# Antibody mutations at the helical surface of an Hpt domain

The target is an Hpt domain-containing protein from Coriobacteriia. The site is a largely helical surface, where a hydrophobic patch lies beside polar and charged side chains.

Target sequence: MDEKDIAILRNANIDYEDITDRFEGNEALYLKLAELFLSDPHMANIKAAFTEGNLGEAERESHALKGVAGNLSLTSLHQLATRMNDLLKAHDEQAATALLPQLDEAYSEAIQALRAVLGK

The binder is an antibody Fv that starts as: VH: QVQLQQSGPRLVRPSQTLSLTCAISGDSITNKYYGWSWIRQSPSRGLEWLGRTYYGEGWKDDYAVSVKSRITVNPDTSRNQFTLQLNSVTPEDTALYYCARSEGYGIFAGVNFDYWGQGTLVTVSS VL: QSALTQPASVSGSPGQSITISCTGTSSVVIFWDRVSWYQQHPDKAPKVLLYEVSERPSGVSSRFSGSKSGNTASLTISGLQAEDQADYHCSSLDISLGAVFGGGTKLTVL

Predicted complex (target, then binder):
């Protein structure tokens, strides 16, 4: 990745230093996984679960999203997915519902940044 | 209670196809939270994941690189079961074969194997 | 060649604690939140003890605990009992290979 790509990642709160450390400098591998993430269903499934009132499903999907975001060094998304998962485990439906727009925004920002870096 | 019951032949000749079946009770093969795997065990290689099928946006497969050219894992929703087909077997395919349910789907799923079949020892010999 | 390395054997006395290690390659390390542990008695299928490093399924004793540090995950069995004598396997996710298992560790309770 060139400096323009790195700036795009950092502006979206994607931790480039963590990517380098976690992937031991294998940026091609990171980008391959990032491309697969563009079609990852977990965020859509969280939103659907809230619409249907199925907070058990929202809990399971937010746990999965947390794991994926952590592995791809998506710092904002990981933090918000962790907080969503914790709120759902605690049965705090009101706080979880209030958090959903911020989670969705962090997801959209990560997707936009990854698409830009991937040329999609 | 989830149970996985295996069936299939125990002796297969070299170059033929190994076929095993895993019947599921207590869960549905279309449960989107789980995948359905085959794993084998031998003294020389220990436990070895072979592949899985799962239902997400349609049916999906993942296969281990070592067998990818020879393996198919097929779901059968009408019988709530899934099968292993391993083509062109050699004596190196002799192993104790297990089916197992794995947790989750997505790009990083498939390593929590919470229910296992009873095991089927398959010998590949002429 | 396993992507995950475990000691071939460990031993302990009843009532003591033991720890079994599982060490991965760099490609496996990026998925260390996906480490699982299995207990296998002779002639039996493996049984999951832990997943996601330290999560216990319902029905698994709190004597079993898990942790990770760097590229090494650890299973700790406290209050060792005779029935803990078994083979123990770790698993994780390798980007290129998919699900991978360690070579297994034979625990002897003396």
């Amino acid at each position: 990745m060139d400096e323009k790509d790195i700036a795009i990642l950092r502006n979206a709160n994607i931790d480039y230093e963590d990517i380098t450390d976690r992937f031991e400098g294998n940026e091609a591998l990171y980008l391959k996984l990032a491309e697969l993430f563009l079609s990852d269903p977990h965020m859509a499934n969280i939103k659907a679960a809230f619409t249907e009132g199925n907070l058990g499903e929202a809990e399971r999907e937010s746990h999965a999203l947390k794991g994926v975001a952590g592995n791809l060094s998506l710092t904002s998304l990981h933090q918000l997915a962790t907080r969503m998962n914790d709120l759902l485990k605690a049965h705090d439906e009101q706080a979880a519902t209030a958090l959903l727009p911020q989670l969705d925004e962090a997801y959209s920002e990560a997707i936009q940044a990854l698409r830009a870096v991937l040329g999609k | 209670q989830v149970q996985l019951q295996q069936s299939g032949p125990r002796l297969v000749r070299p170059s033929q196809t190994l076929s095993l079946t895993c019947a599921i009770s207590g869960d549905s093969i279309t449960n989107k939270y789980y995948g359905w795997s085959w794993i084998r065990q031998s003294p020389s290689r220990g436990l070895e994941w072979l592949g899985r099928t799962y239902y997400g946006e349609g049916w999906k497969d993942d296969y281990a690189v070592s067998v990818k050219s020879r393996i198919t894992v097929n779901p059968d929703t009408s019988r709530n079961q899934f099968t292993l087909q391993l083509n062109s077997v050699t004596p190196e395919d002799t192993a104790l074969y297990y089916c197992a349910r794995s947790e989750g789907y997505g790009i990083f799923a498939g390593v929590n194997f919470d229910y296992w079949g009873q095991g089927t020892l398959v010998t590949v010999s002429s | 060649q396993s992507a995950l390395t475990q000691p071939a054997s460990v031993s302990g006395s009843p009532g003591q604690s033991i720890t079994i290690s599982c060490t991965g390659t760099s490609s496996v390390v990026i998925f260390w939140d996906r480490v699982s542990w299995y207990q296998q008695h002779p002639d039996k299928a493996p049984k999951v003890l832990l997943y996601e490093v330290s999560e216990r399924p319902s029905g698994v004793s709190s004597r079993f605990s898990g942790s990770k540090s760097g590229n090494t995950a650890s299973l700790t069995i406290s209050g060792l009992q005779a029935e803990d004598q078994a083979d123990y396997h770790c698993s994780s996710l390798d980007i290129s290979l998919g699900a991978v298992f360690g070579g297994g560790t034979k625990l002897t309770v003396l």

All structures and effects on binding are predictions drawn from modelled interfaces, not measurements. Numbering runs sequentially along each chain, not by an antibody scheme. Binder residues are marked VH or VL, and all others belong to the target. Each candidate is compared with the template, the best design so far, and its mutations are carried forward only if it becomes the new template.

## CDR-H3 and its surroundings

The first candidate combines VH I107M and VH F108I. In the template, the isoleucine rests against target L36 and F37, and the phenylalanine lies among L33, V68, N71 and L72. Computed binding goes down. No reliable pose emerges, but the altered side chains may fit this hydrophobic patch less closely.

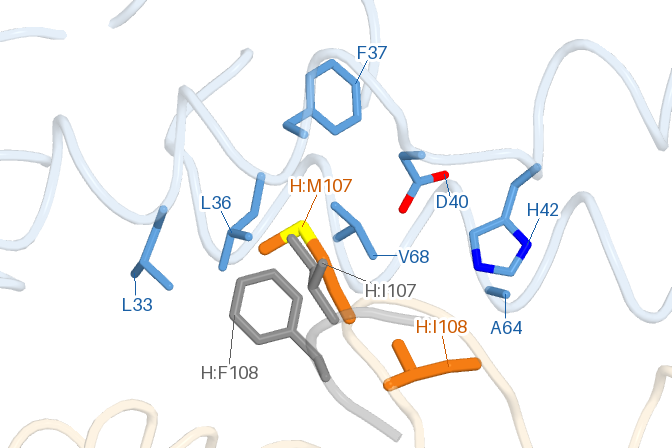
VH I107M and VH F108I near target L33, L36, F37 and V68, with old side chains gray, new ones orange and target residues blue. Only one of the repeated predictions is pictured each time, with dashes for its possible hydrogen bonds; some don't hold up in repeat predictions, and the text doesn't count them.

VH G110R replaces a glycine with no lasting contact, and VL R34Y an arginine that grazes target A64, G67 and V68. The pair is predicted to be harmless, without improving on the template. The new arginine lies against H63 and hydrogen-bonds to it, while the tyrosine skims G67, V68 and N71. The added bond may only repay the cost of removing polar groups from water.

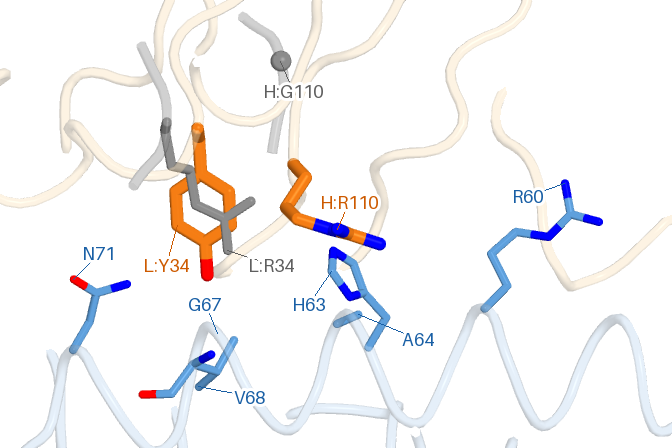
VL R34Y and VH G110R beside target H63, G67, V68 and N71.

VH Y105Q comes with VH G106Y. The original tyrosine touches target P41 and hydrogen-bonds to N45 and E61, whereas the glycine has no regular partner. Computed binding stays about level. The glutamine now meets A64 and the introduced tyrosine reaches L36, so fresh packing may offset the lost bonds.

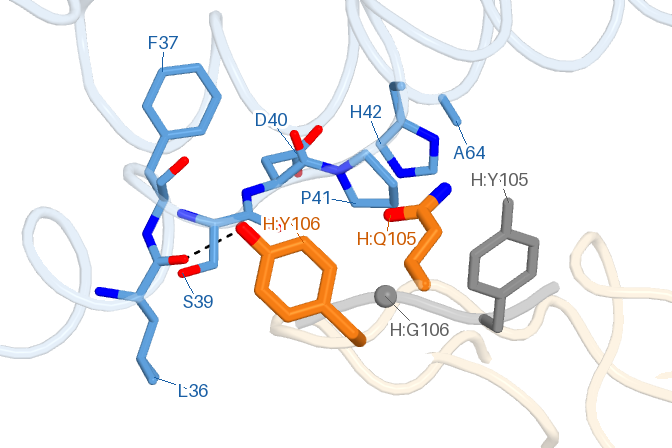
VH Y105Q and VH G106Y with target L36, P41 and A64.

VH Y105R changes the same hydrogen-bonding tyrosine, while VL S26K replaces a serine that brushes target E24. This combination is predicted to be very harmful. The antibody cannot be placed with confidence; possibly a flexible, charged arginine is a poor substitute for a ring against P41.

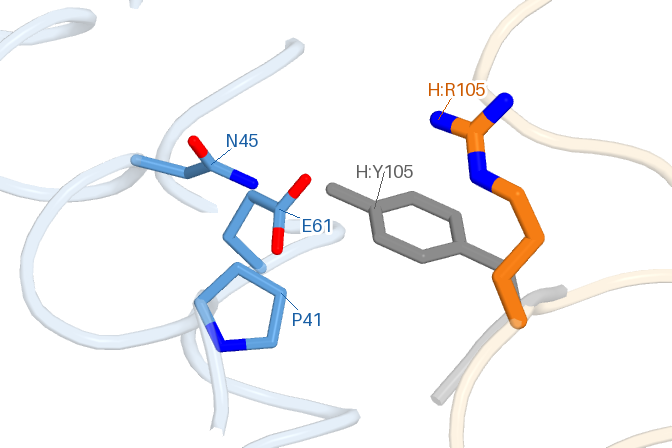
VH Y105R overlaid on the template's pose, near target P41, N45 and E61.

VH Y105T and VH F108L exchange two rings, one beside target P41 and the other beside L33 and V68. Computed binding drops sharply. There is no dependable structure to inspect, though the smaller side chains plausibly cover less of both surfaces.

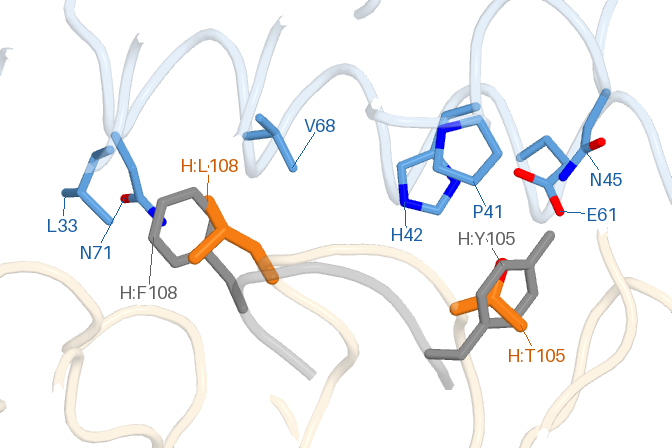
VH Y105T and VH F108L among target L33, P41, N45, E61 and V68.

## CDR-H1, CDR-L1 and the hydrophobic patch

VH Y33T alters a tyrosine lying against target E57 and R60, and VL D33P an aspartate in glancing contact with G67 and N71. Together they are predicted to be strongly harmful. The pose is uncertain, and either lost aromatic packing or a proline constraint on CDR-L1 could be responsible.

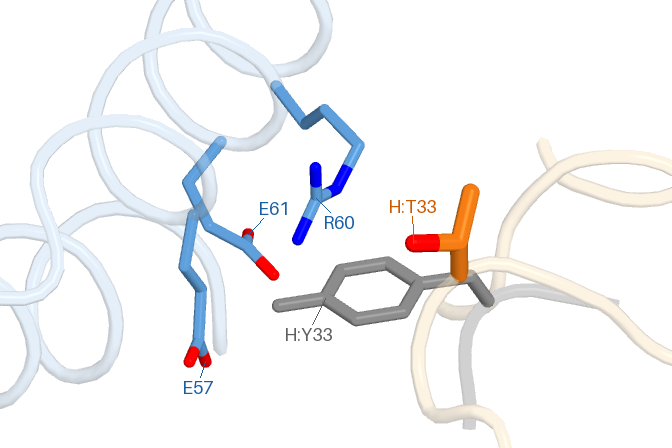
VH Y33T beside target E57, R60 and E61.

The next candidate pairs VH Y33R, at the contact with target E57 and R60, with VH F108E, at the contact with L33, V68, N71 and L72. Computed binding falls. No convincing pose is found, but burying a carboxylate among leucines is generally costly, and the arginine could be repelled by R60.

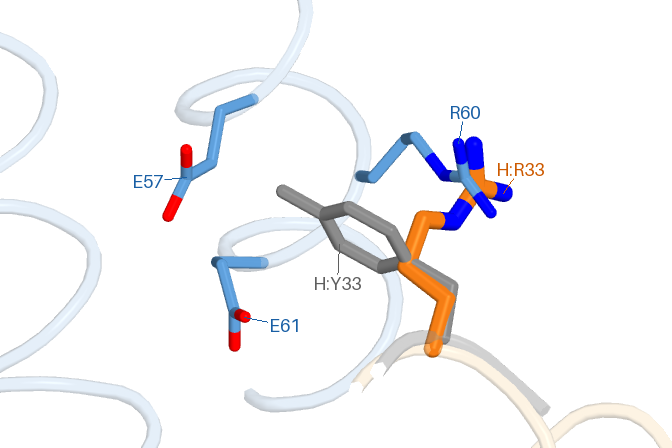
VH Y33R superimposed on the template's pose, with target E57, R60 and E61.

VH K32R changes a lysine without a persistent contact, and VL R34F the arginine that lightly meets target A64, G67 and V68. Computed binding hardly moves. The new arginine reaches A48, and the phenylalanine settles against A64, G67 and V68. Elsewhere, VH Y33 gains a hydrogen bond to target E52 and VL E55 a salt bridge to K89, while VH Y105 loses its bond to E61. These changes may roughly cancel.

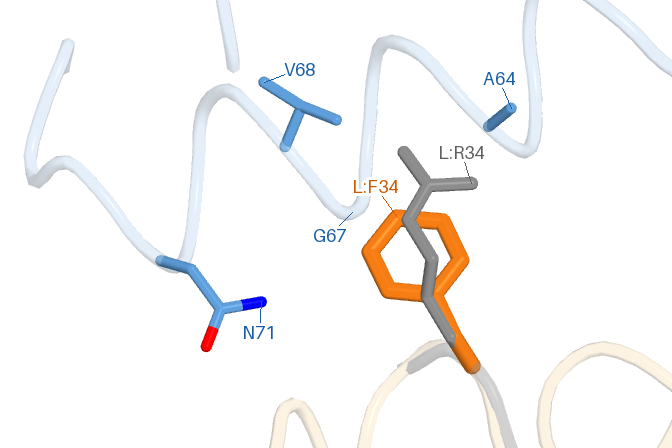
VL R34F near target A64, G67 and V68, with the template laid onto the new pose.

VH K32L replaces that same unengaged lysine, and VL S26D the serine at the edge of target E24. The prediction is a large fall in binding. Without a trustworthy pose the cause is unclear, but both mutations make the antibody more negative, which may suit a site bearing E24, E57 and E61 poorly.

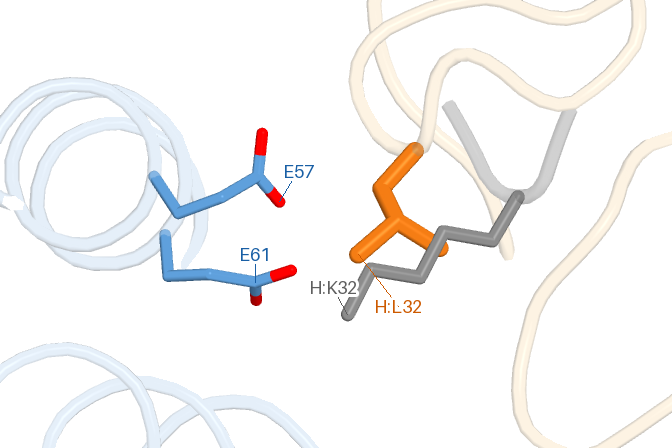
VH K32L with target E57 and E61.

VH I107W enlarges the residue on target L36 and F37, and VL S26K again replaces the serine near E24. They are predicted to be harmless, and the template stays. The tryptophan covers L33 and L36, and the lysine forms a salt bridge with E24. VH K32 also pairs with E61 and VL I30 gains a backbone hydrogen bond with R22, but VH Y105 leaves P41. Since VL S26K is tolerated here, VH Y105R is the likelier cause of their earlier joint loss.

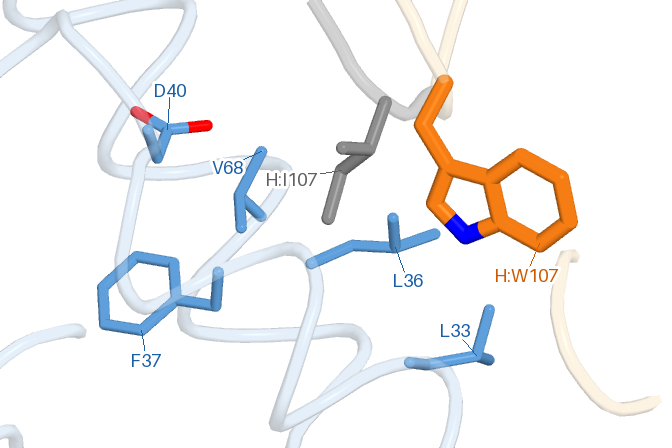
VH I107W against target L33, L36 and F37.

## CDR-L2 and the polar side of the site

VL I30T changes an isoleucine resting on target F23, and VL E52Y a glutamate that touches and hydrogen-bonds to H63. Computed binding goes up, and this candidate becomes the template. The threonine has no stable contact, while the tyrosine lies against H63 and A64. VH K32 gains a salt bridge to target E52, and VH Y34 packs against and hydrogen-bonds to E57, although VH Y105 loses its bond to N45. The benefit may come from this wider adjustment and cannot be assigned to either mutation alone.

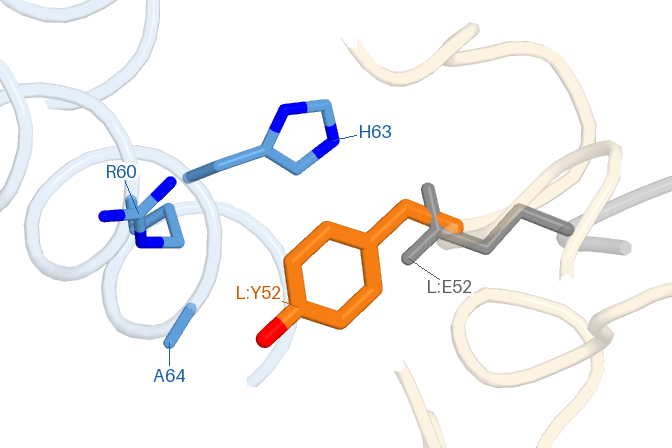
VL E52Y beside target R60, H63 and A64.

VH Y33M is next combined with the reversion VL Y52E. In the new template, VH Y33 touches target N45, A49, E57 and E61 and hydrogen-bonds to the A49 backbone, while VL Y52 covers H63 and A64. The pair is predicted to be severely harmful. No pose is well supported, but methionine lacks both the ring and the hydroxyl, which may matter on this polar surface.

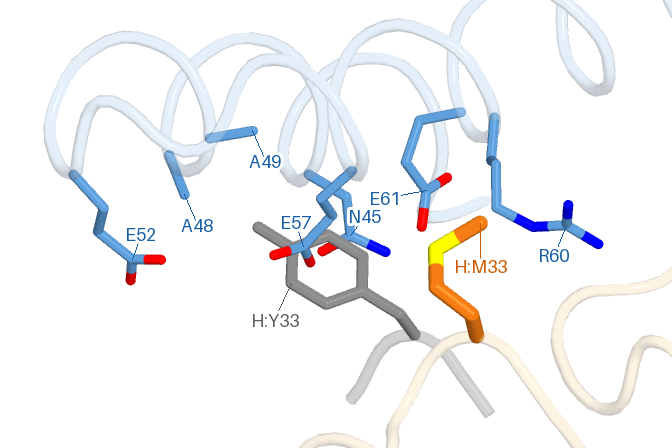
VH Y33M among target N45, A49, E57 and E61.

VL V28F replaces a valine against target F23, and VL E55Q a glutamate that touches H63 and forms a salt bridge with K89. Computed binding goes down steeply. The new contacts are unresolved; crowding near F23 and loss of the charge pair are both possible causes.

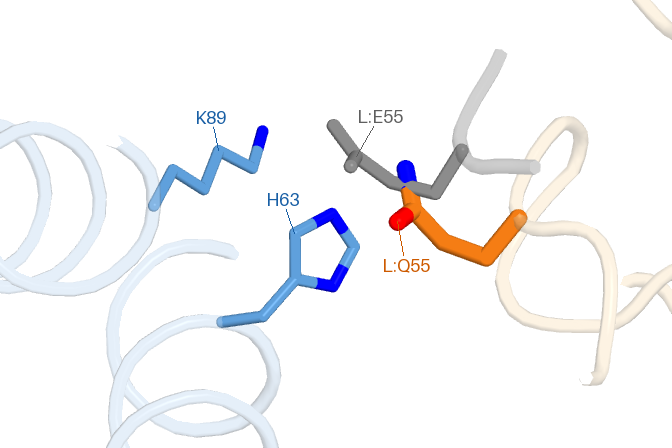
VL E55Q with target H63 and K89.

## The surfaces around target P41 and H63

VH G56Y, at a CDR-H2 glycine with no consistent contact, accompanies VL Y52E, at the tyrosine on target H63 and A64. The combination is predicted to be helpful and becomes the template. VH Y56 rests on P41 and hydrogen-bonds to N45, and VL E52 recovers its bond to H63.

The pose also shifts. VH Y33 moves from N45 to R60 and hydrogen-bonds to E61, and VH Y105 regains its bond to N45. The salt bridge from VH K32 to target E52 and the hydrogen bond from VH Y34 to E57 are lost. A second tyrosine at P41 and N45 plausibly helps, though it is not tested alone on this template.

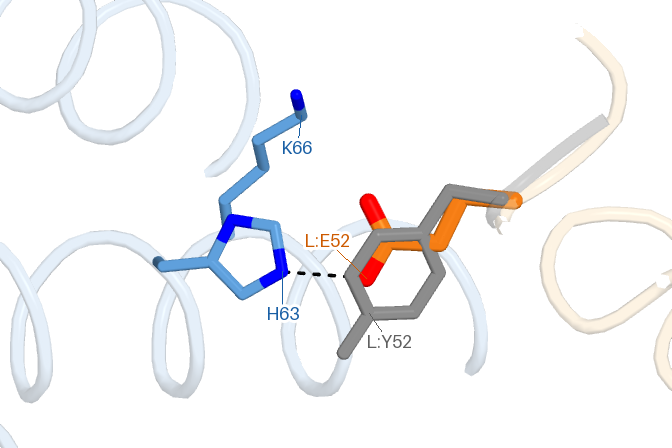
VL Y52E near target H63 and K66, with the earlier binder laid onto the new pose.

VH Y105W changes the tyrosine that now touches target P41 and H42 and bonds to N45 and E61, while VL E52I changes the glutamate bonded to H63. Computed binding declines greatly. The complex has no reliable pose, but tryptophan may be unable to reproduce the hydroxyl's bonds, and the isoleucine side chain can offer none to H63.

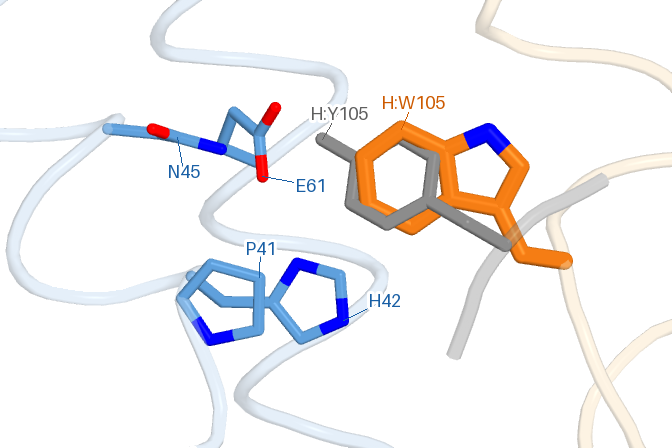
VH Y105W overlaid on the template's pose, near target P41, H42, N45 and E61.

## The interface as a whole

The best design carries VH G56Y and VL I30T, with VL E52 back as it began. Its predicted binding is far better than that of the starting design, and its interface is modelled with moderate confidence.

Its sequence is: VH: QVQLQQSGPRLVRPSQTLSLTCAISGDSITNKYYGWSWIRQSPSRGLEWLGRTYYYEGWKDDYAVSVKSRITVNPDTSRNQFTLQLNSVTPEDTALYYCARSEGYGIFAGVNFDYWGQGTLVTVSS VL: QSALTQPASVSGSPGQSITISCTGTSSVVTFWDRVSWYQQHPDKAPKVLLYEVSERPSGVSSRFSGSKSGNTASLTISGLQAEDQADYHCSSLDISLGAVFGGGTKLTVL

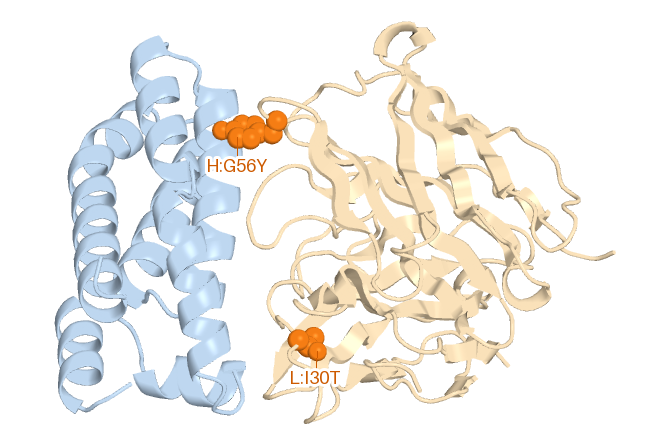
The whole complex, with the target pale blue, the binder pale orange and the side chains of VH G56Y and VL I30T as orange spheres.

The predictions favor hydrophobic CDR-H3 side chains on the nonpolar patch: VH F108 against target L33, V68 and L72, and VH I107 against L36 and F37, with tryptophan tolerated at the latter position in one pairing. VL V29, VL F31 and VL I95 extend this packing to L29, F23 and L33, respectively.

On the polar surface they favor tyrosines, which can pack and hydrogen-bond at once: VH Y33 at R60 and E61, and VH Y56 and VH Y105 at P41 and N45. VH K32 supplies a positive charge to E61, and VL D33 a hydrogen bond to N71. Target H63 accepts either glutamate or tyrosine at VL position 52.

Because the mutations come in pairs, single-position rules remain inferences. With that limit, the predictions favor keeping VH Y33 and VH F108, and keeping VH Y105 unless nearby packing compensates. They weigh against adding negative charge near the target's glutamates, and against assuming that an extra contact is by itself an improvement.